# Refining a Minibinder Against a Cyanobacterial DUF4926 Protein

The starting design is a helical minibinder of 86 residues, set against a DUF4926 domain-containing protein from Cyanophyceae.

Target sequence: MKPEVFDVVELLEDMPARNLKLGMQGTILEDYGTAYEVEFADDHGATIEMLALKPDQFVVVWRSVTQSWLPVSDQVAAIVEQLPDDRRKQVFEYARSLWSQNKLEKALQ

Starting binder sequence: DFISKLTPEQKALARKLMKAIDESRDEEAKSAFEALAAQGDFDFEKFLSSLSKPQLARLFRIFRKNDINIDQVVSKEAFQEMIRRQ

All structures and outcomes here are computed predictions, assessed at the binding interface, rather than measurements.

The binder meets the target mainly through helices 4 and 5. Its K53, L56, F60, I83 and terminal Q86 gather around target F6, an aromatic residue on a strand. Binder K53 also forms a salt bridge with target E30 and a hydrogen bond to the backbone of target L29. Along helix 4, A57 lies against target T27, F60 reaches target W62, and R64 rests on target W62 and W69. On helix 5, F79 meets target Q67, while the binder's loop residue S24 hydrogen-bonds to the backbone of target H44.

Each variant is made from the current lead, the best design so far. Residues belong to the binder unless marked as the target's.

## 1. A57S+F79L

The predicted binding call for A57S+F79L is a gain. On helix 4, A57 touches target T27, whereas the serine lies against target F6. On helix 5, leucine keeps the phenylalanine's contact with target Q67. F60 now reaches target Q67 too, and I83 meets target S64. The smaller residue at 79 may let its neighbours settle closer, although either edit could be responsible. This variant becomes the current lead.

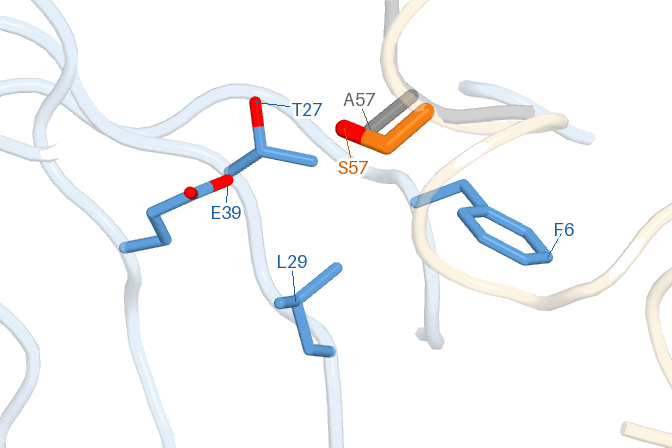
A57S beside target F6, T27, L29 and E39, with the old side chain in gray, the new one in orange and target residues in blue. Here and below, any dashes link polar atoms that lie close in one sampled model; the text counts only contacts that most of the models share.

## 2. S57K+R61Y

Judged against the current lead, S57K+R61Y confers diminished predicted binding. K57 retains target F6, reaches target L29 and forms a salt bridge with target E39. Position 61, also on helix 4, only grazes the target as either residue. Meanwhile, S24 loses its hydrogen bond to target H44. A long side chain at 57 may disturb the fit by more than its charge pairing repays. Neither edit is kept.

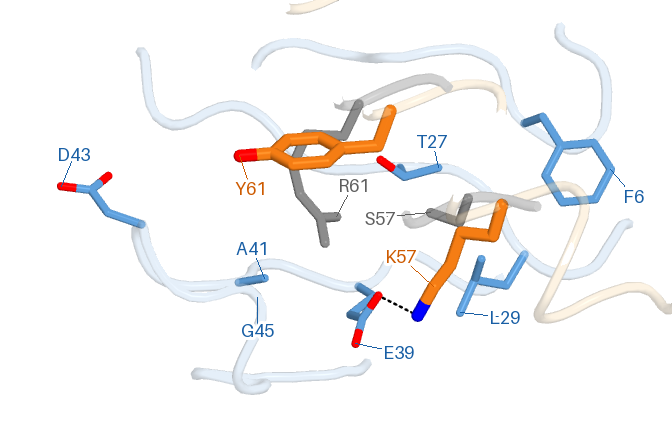
S57K+R61Y near target F6, L29, E39 and D43.

## 3. K53L+I83W

The binder is changed by K53L+I83W, and what follows is a large impairment of predicted binding. The variant cannot be placed reliably, so its contacts are unknown. Leucine cannot supply the lysine's bonds to target E30 and L29, and tryptophan may be too bulky for the isoleucine's place beside target F6, S64 and V65. The lead stands.

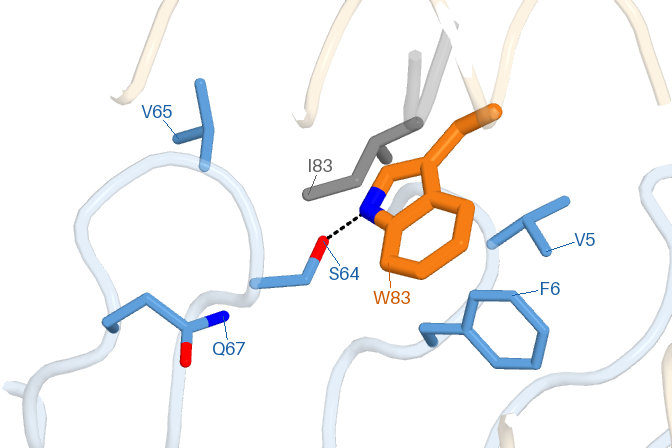
I83W with target V5, F6, S64, V65 and Q67.

## 4. I83F+R84Q

For I83F+R84Q, the computed binding call is a large loss. F83 still meets target F6 and S64 but gives up target V65. Next to it on helix 5, neutral Q84 loses the arginine's salt bridge with target E4. S57 and Q86 also come away from target F6, which suggests that the larger ring unsettles this cluster, though the lost charge may matter as much. Both edits are discarded.

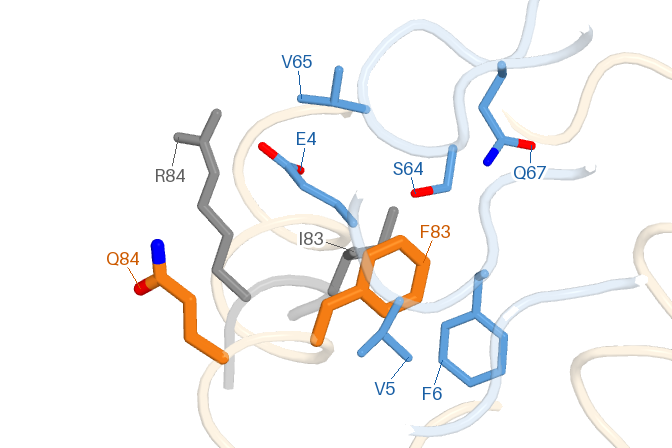
I83F+R84Q with target E4, F6, S64 and V65.

## 5. K53R+L56E

Relative to the current lead, K53R+L56E confers greatly diminished predicted binding. No dependable bound arrangement emerges. In the lead, both helix 4 residues lie against target F6. Glutamate at 56 would bring a negative charge to that nonpolar ring, probably at a cost in shedding water, and arginine may fit the lysine's site poorly. The lead is unchanged.

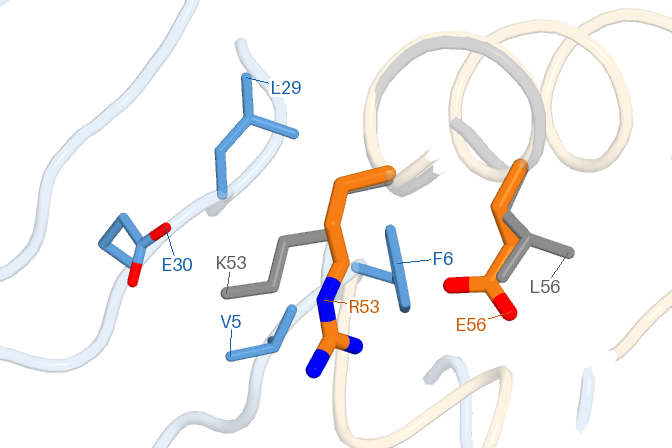
K53R+L56E laid onto the earlier design's pose, near target V5, F6, L29 and E30.

## 6. R64I+I83Y

Changing the binder by R64I+I83Y impairs modelled binding. I64 still touches target W62 and W69, but Y83 exchanges target S64 and V65 for target L29 while staying on target F6. The whole binder sits differently, so these are more than local changes. An aromatic residue at 83 again accompanies a loss, consistent with a site better shaped for isoleucine. The edits are dropped.

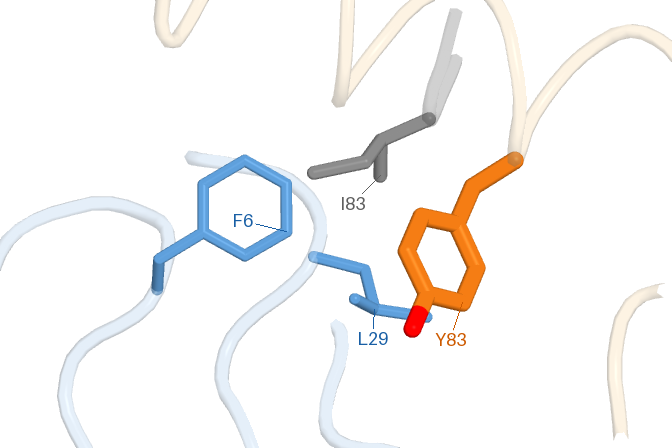
I83Y near target F6 and L29, with the old binder laid onto the new pose.

## 7. A37K+D71N+Q80R

The predicted binding call for A37K+D71N+Q80R is a gain. On helix 5, R80 keeps the glutamine's contact with target V65 and adds a salt bridge to target E4, despite approaching the positive target R63. In the preceding loop, N71 brushes target V65, T66 and Q67, where the aspartate has no lasting contact. Position 37, on helix 2, engages the target neither before nor after.

Elsewhere, N69 gains a hydrogen bond to the backbone of target T66 and a contact with target Q67, and F60 reaches target S64. The salt bridge and the closer loop are both plausible causes. All three edits pass into the new lead.

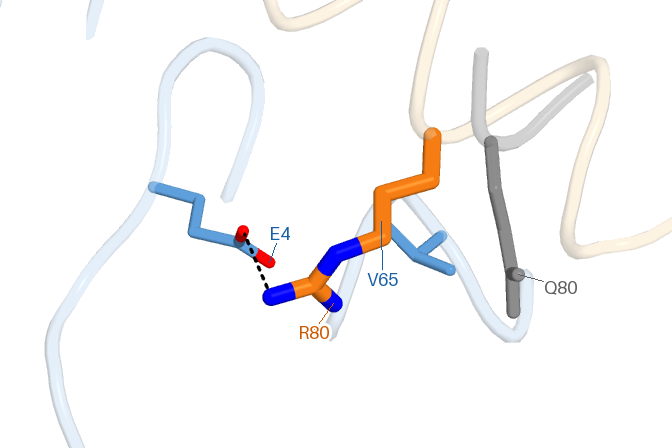
Q80R with target E4 and V65.

## 8. L56F+R64V+I68V

Judged against this lead, L56F+R64V+I68V confers much weaker predicted binding. F56 stays on target F6, and loop position 68 still only skims target Q67. V64 retains target W62 and W69 but falls short of target V8, which the long arginine reaches in the lead. N69 also loses its hydrogen bond to target T66. These losses may together account for the decline, and the variant is set aside.

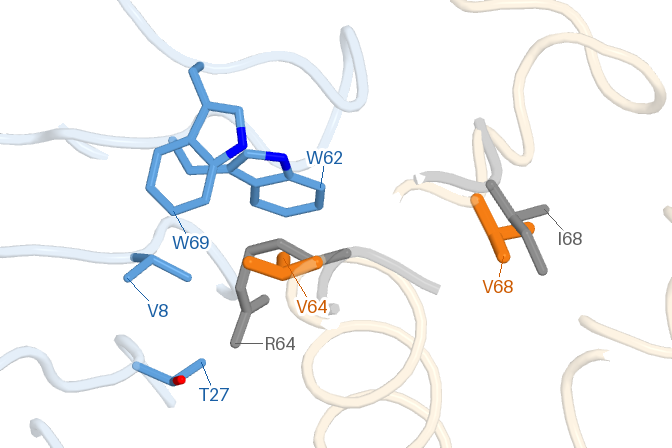
R64V+I68V with target V8, T27, W62 and W69.

## 9. R64M+I70Y

The binder is changed by R64M+I70Y, and predicted binding is severely impaired. M64 preserves the arginine's contacts with target V8, W62 and W69. In the loop, Y70 keeps target Q67, adds target W62 and hydrogen-bonds to the backbone of target S64. Further hydrogen bonds join the backbones of Y70 and N71 to target Q67, S57 to target E39, and R61 to target T27.

However, K53 and S57 leave target F6, and F60 leaves target Q67. Enclosing the target's phenylalanine may matter more than added hydrogen bonds, but the contacts do not fully explain so large a loss. The lead stays.

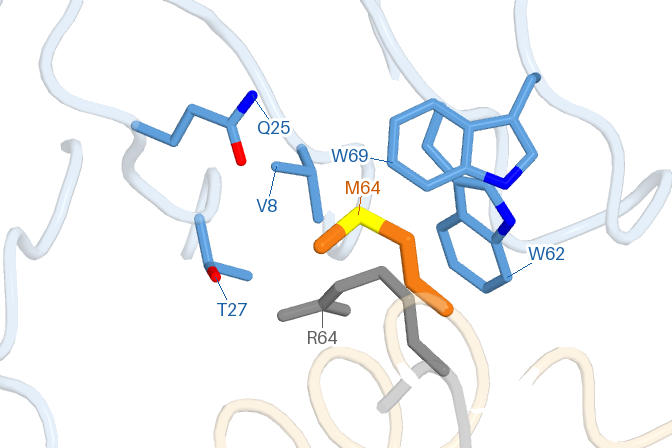
R64M with target V8, Q25, T27, W62 and W69.

## 10. K53R+K76E

The modelled binding call for K53R+K76E is a loss. R53 keeps target F6 and the salt bridge to target E30, but lacks the hydrogen bond to the backbone of target L29. On helix 5, E76 lies more firmly against target V65 and T66 than the lysine does, while N69 parts from target Q67. Lysine's compact charged tip may suit position 53 better than arginine's broad one, though K76E could share the blame. Neither edit is retained.

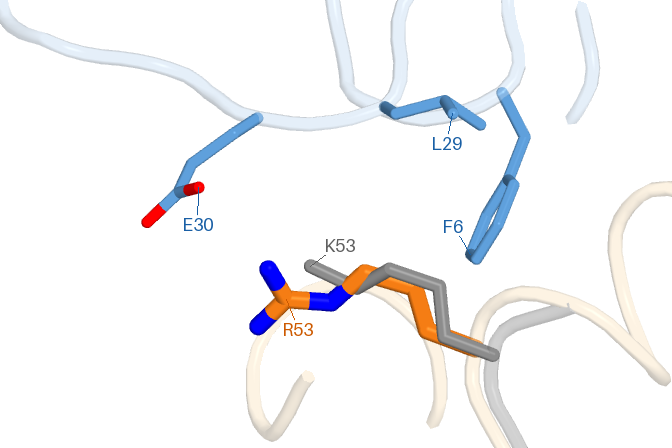
K53R with target F6, L29 and E30.

## 11. F60T+I70N+N71K

Compared with the current lead, F60T+I70N+N71K is expected to bind far less well. Its placement is too uncertain for contacts to be read. In the lead, F60 spans target F6, W62, S64 and Q67, a surface that a small threonine is unlikely to cover. The loop edits also replace I70 and N71 beside target Q67, so the cause cannot be narrowed to one position. All three are discarded.

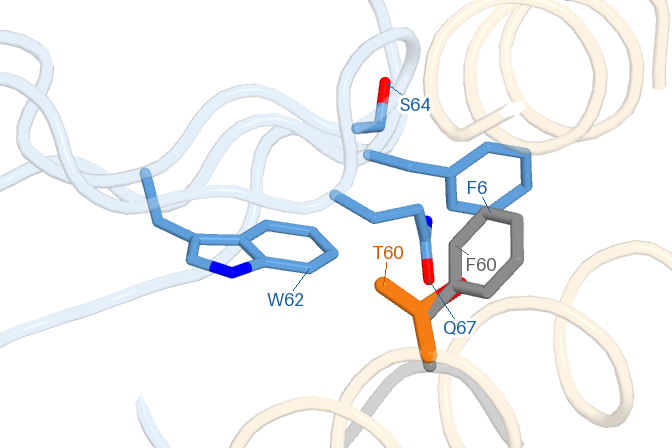
F60T laid onto the earlier design's pose, among target F6, W62, S64 and Q67.

## 12. S57V+N69A+R80Q

With S57V+N69A+R80Q, what follows is a steep fall in computed binding. Again there is no trustworthy bound structure. Alanine removes the side chain with which N69 meets target T66 and Q67, glutamine cannot form the salt bridge with target E4, and branched valine may crowd target F6. Earlier leads dock with Q80, so that reversion alone seems an unlikely explanation. The lead holds.

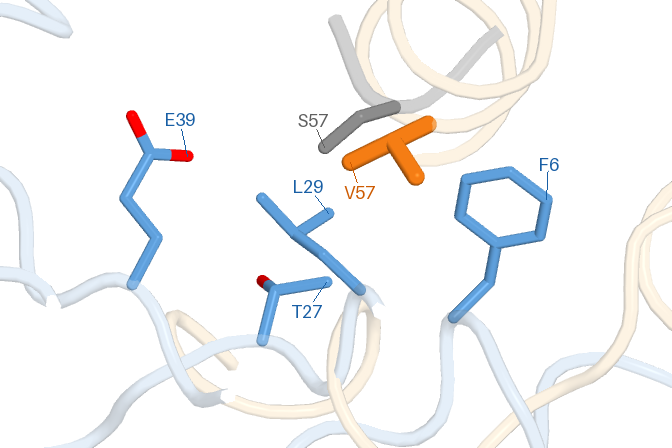
S57V laid onto the earlier design's pose, near target F6, T27, L29 and E39.

## 13. L56W+R64F

The predicted binding call for L56W+R64F is a large loss. Both positions keep their partners: target F6 for W56, and target V8, W62 and W69 for F64. S57 gains a hydrogen bond to target E39, and the I70 backbone gains one to target Q67. However, N69 loses its bond to target T66, and L79 leaves target Q67. The bulky rings may displace neighbouring parts of the interface, although the contacts explain the size of the loss poorly. The edits are not kept.

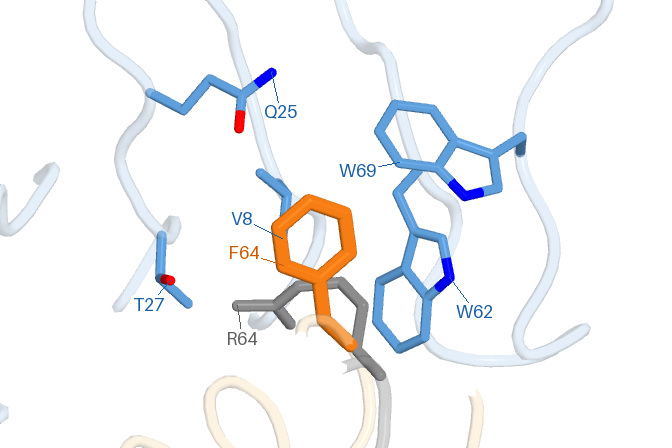
R64F with target V8, Q25, T27, W62 and W69.

## 14. R64W+L79T+R80M

Judged against the current lead, R64W+L79T+R80M confers sharply diminished predicted binding. With no reliable placement, only the old contacts offer clues. Threonine offers less nonpolar surface than L79 to target V65 and Q67, and methionine cannot pair with the charge of target E4. Like every other replacement tried at 64, tryptophan removes a positive charge beside target W62 and W69, hinting at a useful cation–π attraction between arginine and those rings. The lead remains.

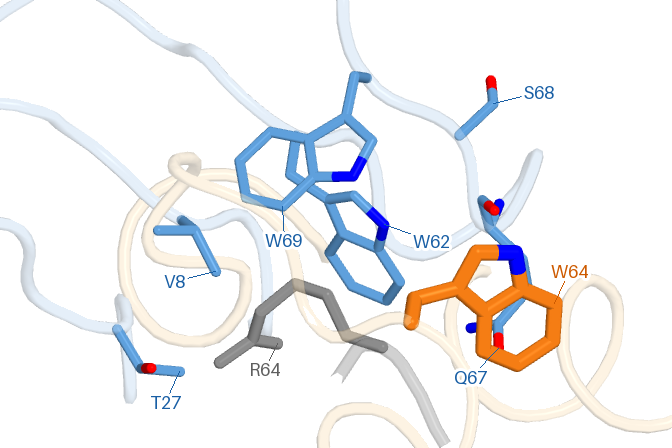
R64W laid onto the earlier design's pose, near target V8, W62, Q67 and W69.

## 15. S57T+F60R

The binder is changed by S57T+F60R, and modelled binding is impaired. R60 only grazes target F6 and T27, in place of the phenylalanine's broad contact, and T57 moves from target F6 to target G45. The binder shifts: K53 abandons target F6, L29 and E30 for a salt bridge with target E39, P54 meets target G45, and R58 hydrogen-bonds to the backbone of target H44. This suggests that F60 helps hold helix 4 in register. Both edits are dropped.

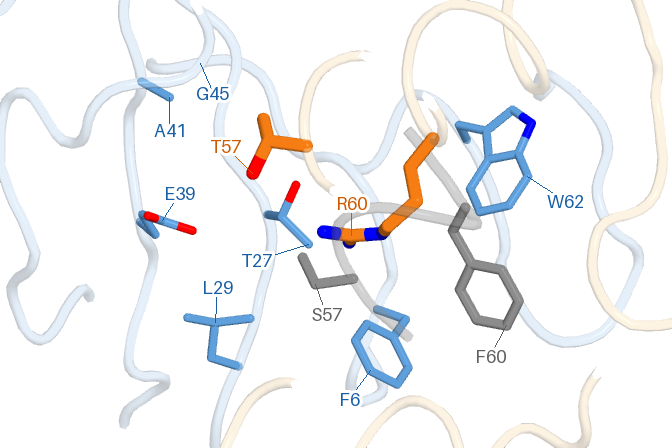
S57T+F60R with target F6, T27, E39, G45 and W62.

## 16. L56Q+Q86M

For L56Q+Q86M, the computed binding call is a loss. Both new side chains still touch target F6, but I83 no longer does. F60 also loses target S64, and L79 loses target Q67. Polar glutamine may support the nonpolar cluster less well than leucine, though the terminal methionine's effect cannot be separated from it. The lead is unchanged.

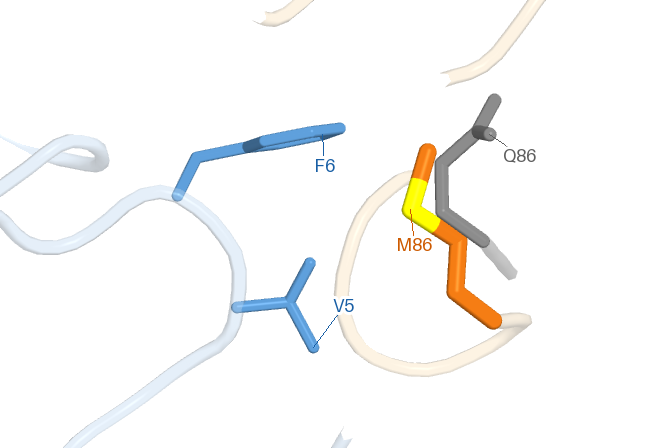
Q86M with target V5 and F6.

## 17. I70L+K76P

Judged against the current lead, I70L+K76P confers improved predicted binding. L70 keeps the isoleucine's contact with target Q67 and adds a hydrogen bond to it through its own backbone. P76 only brushes target V65, where the lysine skims target V65 and T66. N71 settles against target T66, while I83 loses target V65. Leucine's different branching and proline's rigidity may help the binder's loop lie along the target's. Both edits are carried forward.

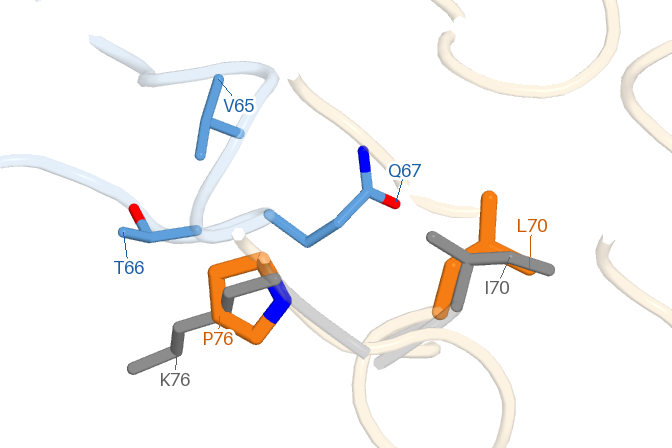
I70L+K76P with target V65, T66 and Q67.

## The final design and what the target wants

The best design overall carries A37K+A57S+I70L+D71N+K76P+F79L+Q80R. It is predicted to bind far better than the start, and its interface is modelled with confidence.

Final binder sequence: DFISKLTPEQKALARKLMKAIDESRDEEAKSAFEALKAQGDFDFEKFLSSLSKPQLSRLFRIFRKNDINLNQVVSPEALREMIRRQ

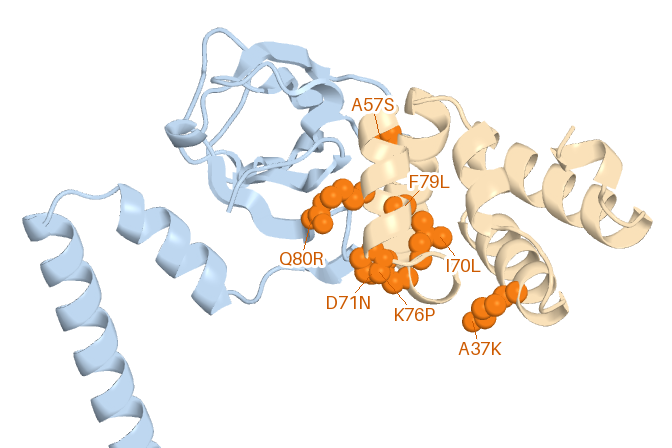
The whole final complex, with the target in pale blue, the binder in pale orange and side chains that differ from the start as orange spheres.

Because every variant combines edits, preferences at single positions are inferences. The predictions favor a close fit around target F6: leucine at 56, a small serine at 57, phenylalanine at 60 and isoleucine at 83, with Q86 alongside. At 53 they favor lysine, which touches that ring while bonding to target E30 and the backbone of target L29. At 64 they favor a long, positive arginine across target V8, W62 and W69.

Along the target's stretch from V65 to Q67, the favored design uses hydrogen bonds that involve backbone atoms. N69 and N71 bond to the backbones of target T66 and V65 respectively, and the L70 backbone bonds to target Q67. Leucine at 79 covers this stretch, and arginine at 80 pairs with target E4.

The predictions disfavor aromatic residues at 56 or 83, polar or charged ones at 56 or 60, larger ones at 57, hydrophobic replacements at 64, and removal of the charges facing target E4 and E30. They favor adding contacts at the edge of the interface while leaving the fit around target F6 and W62 intact.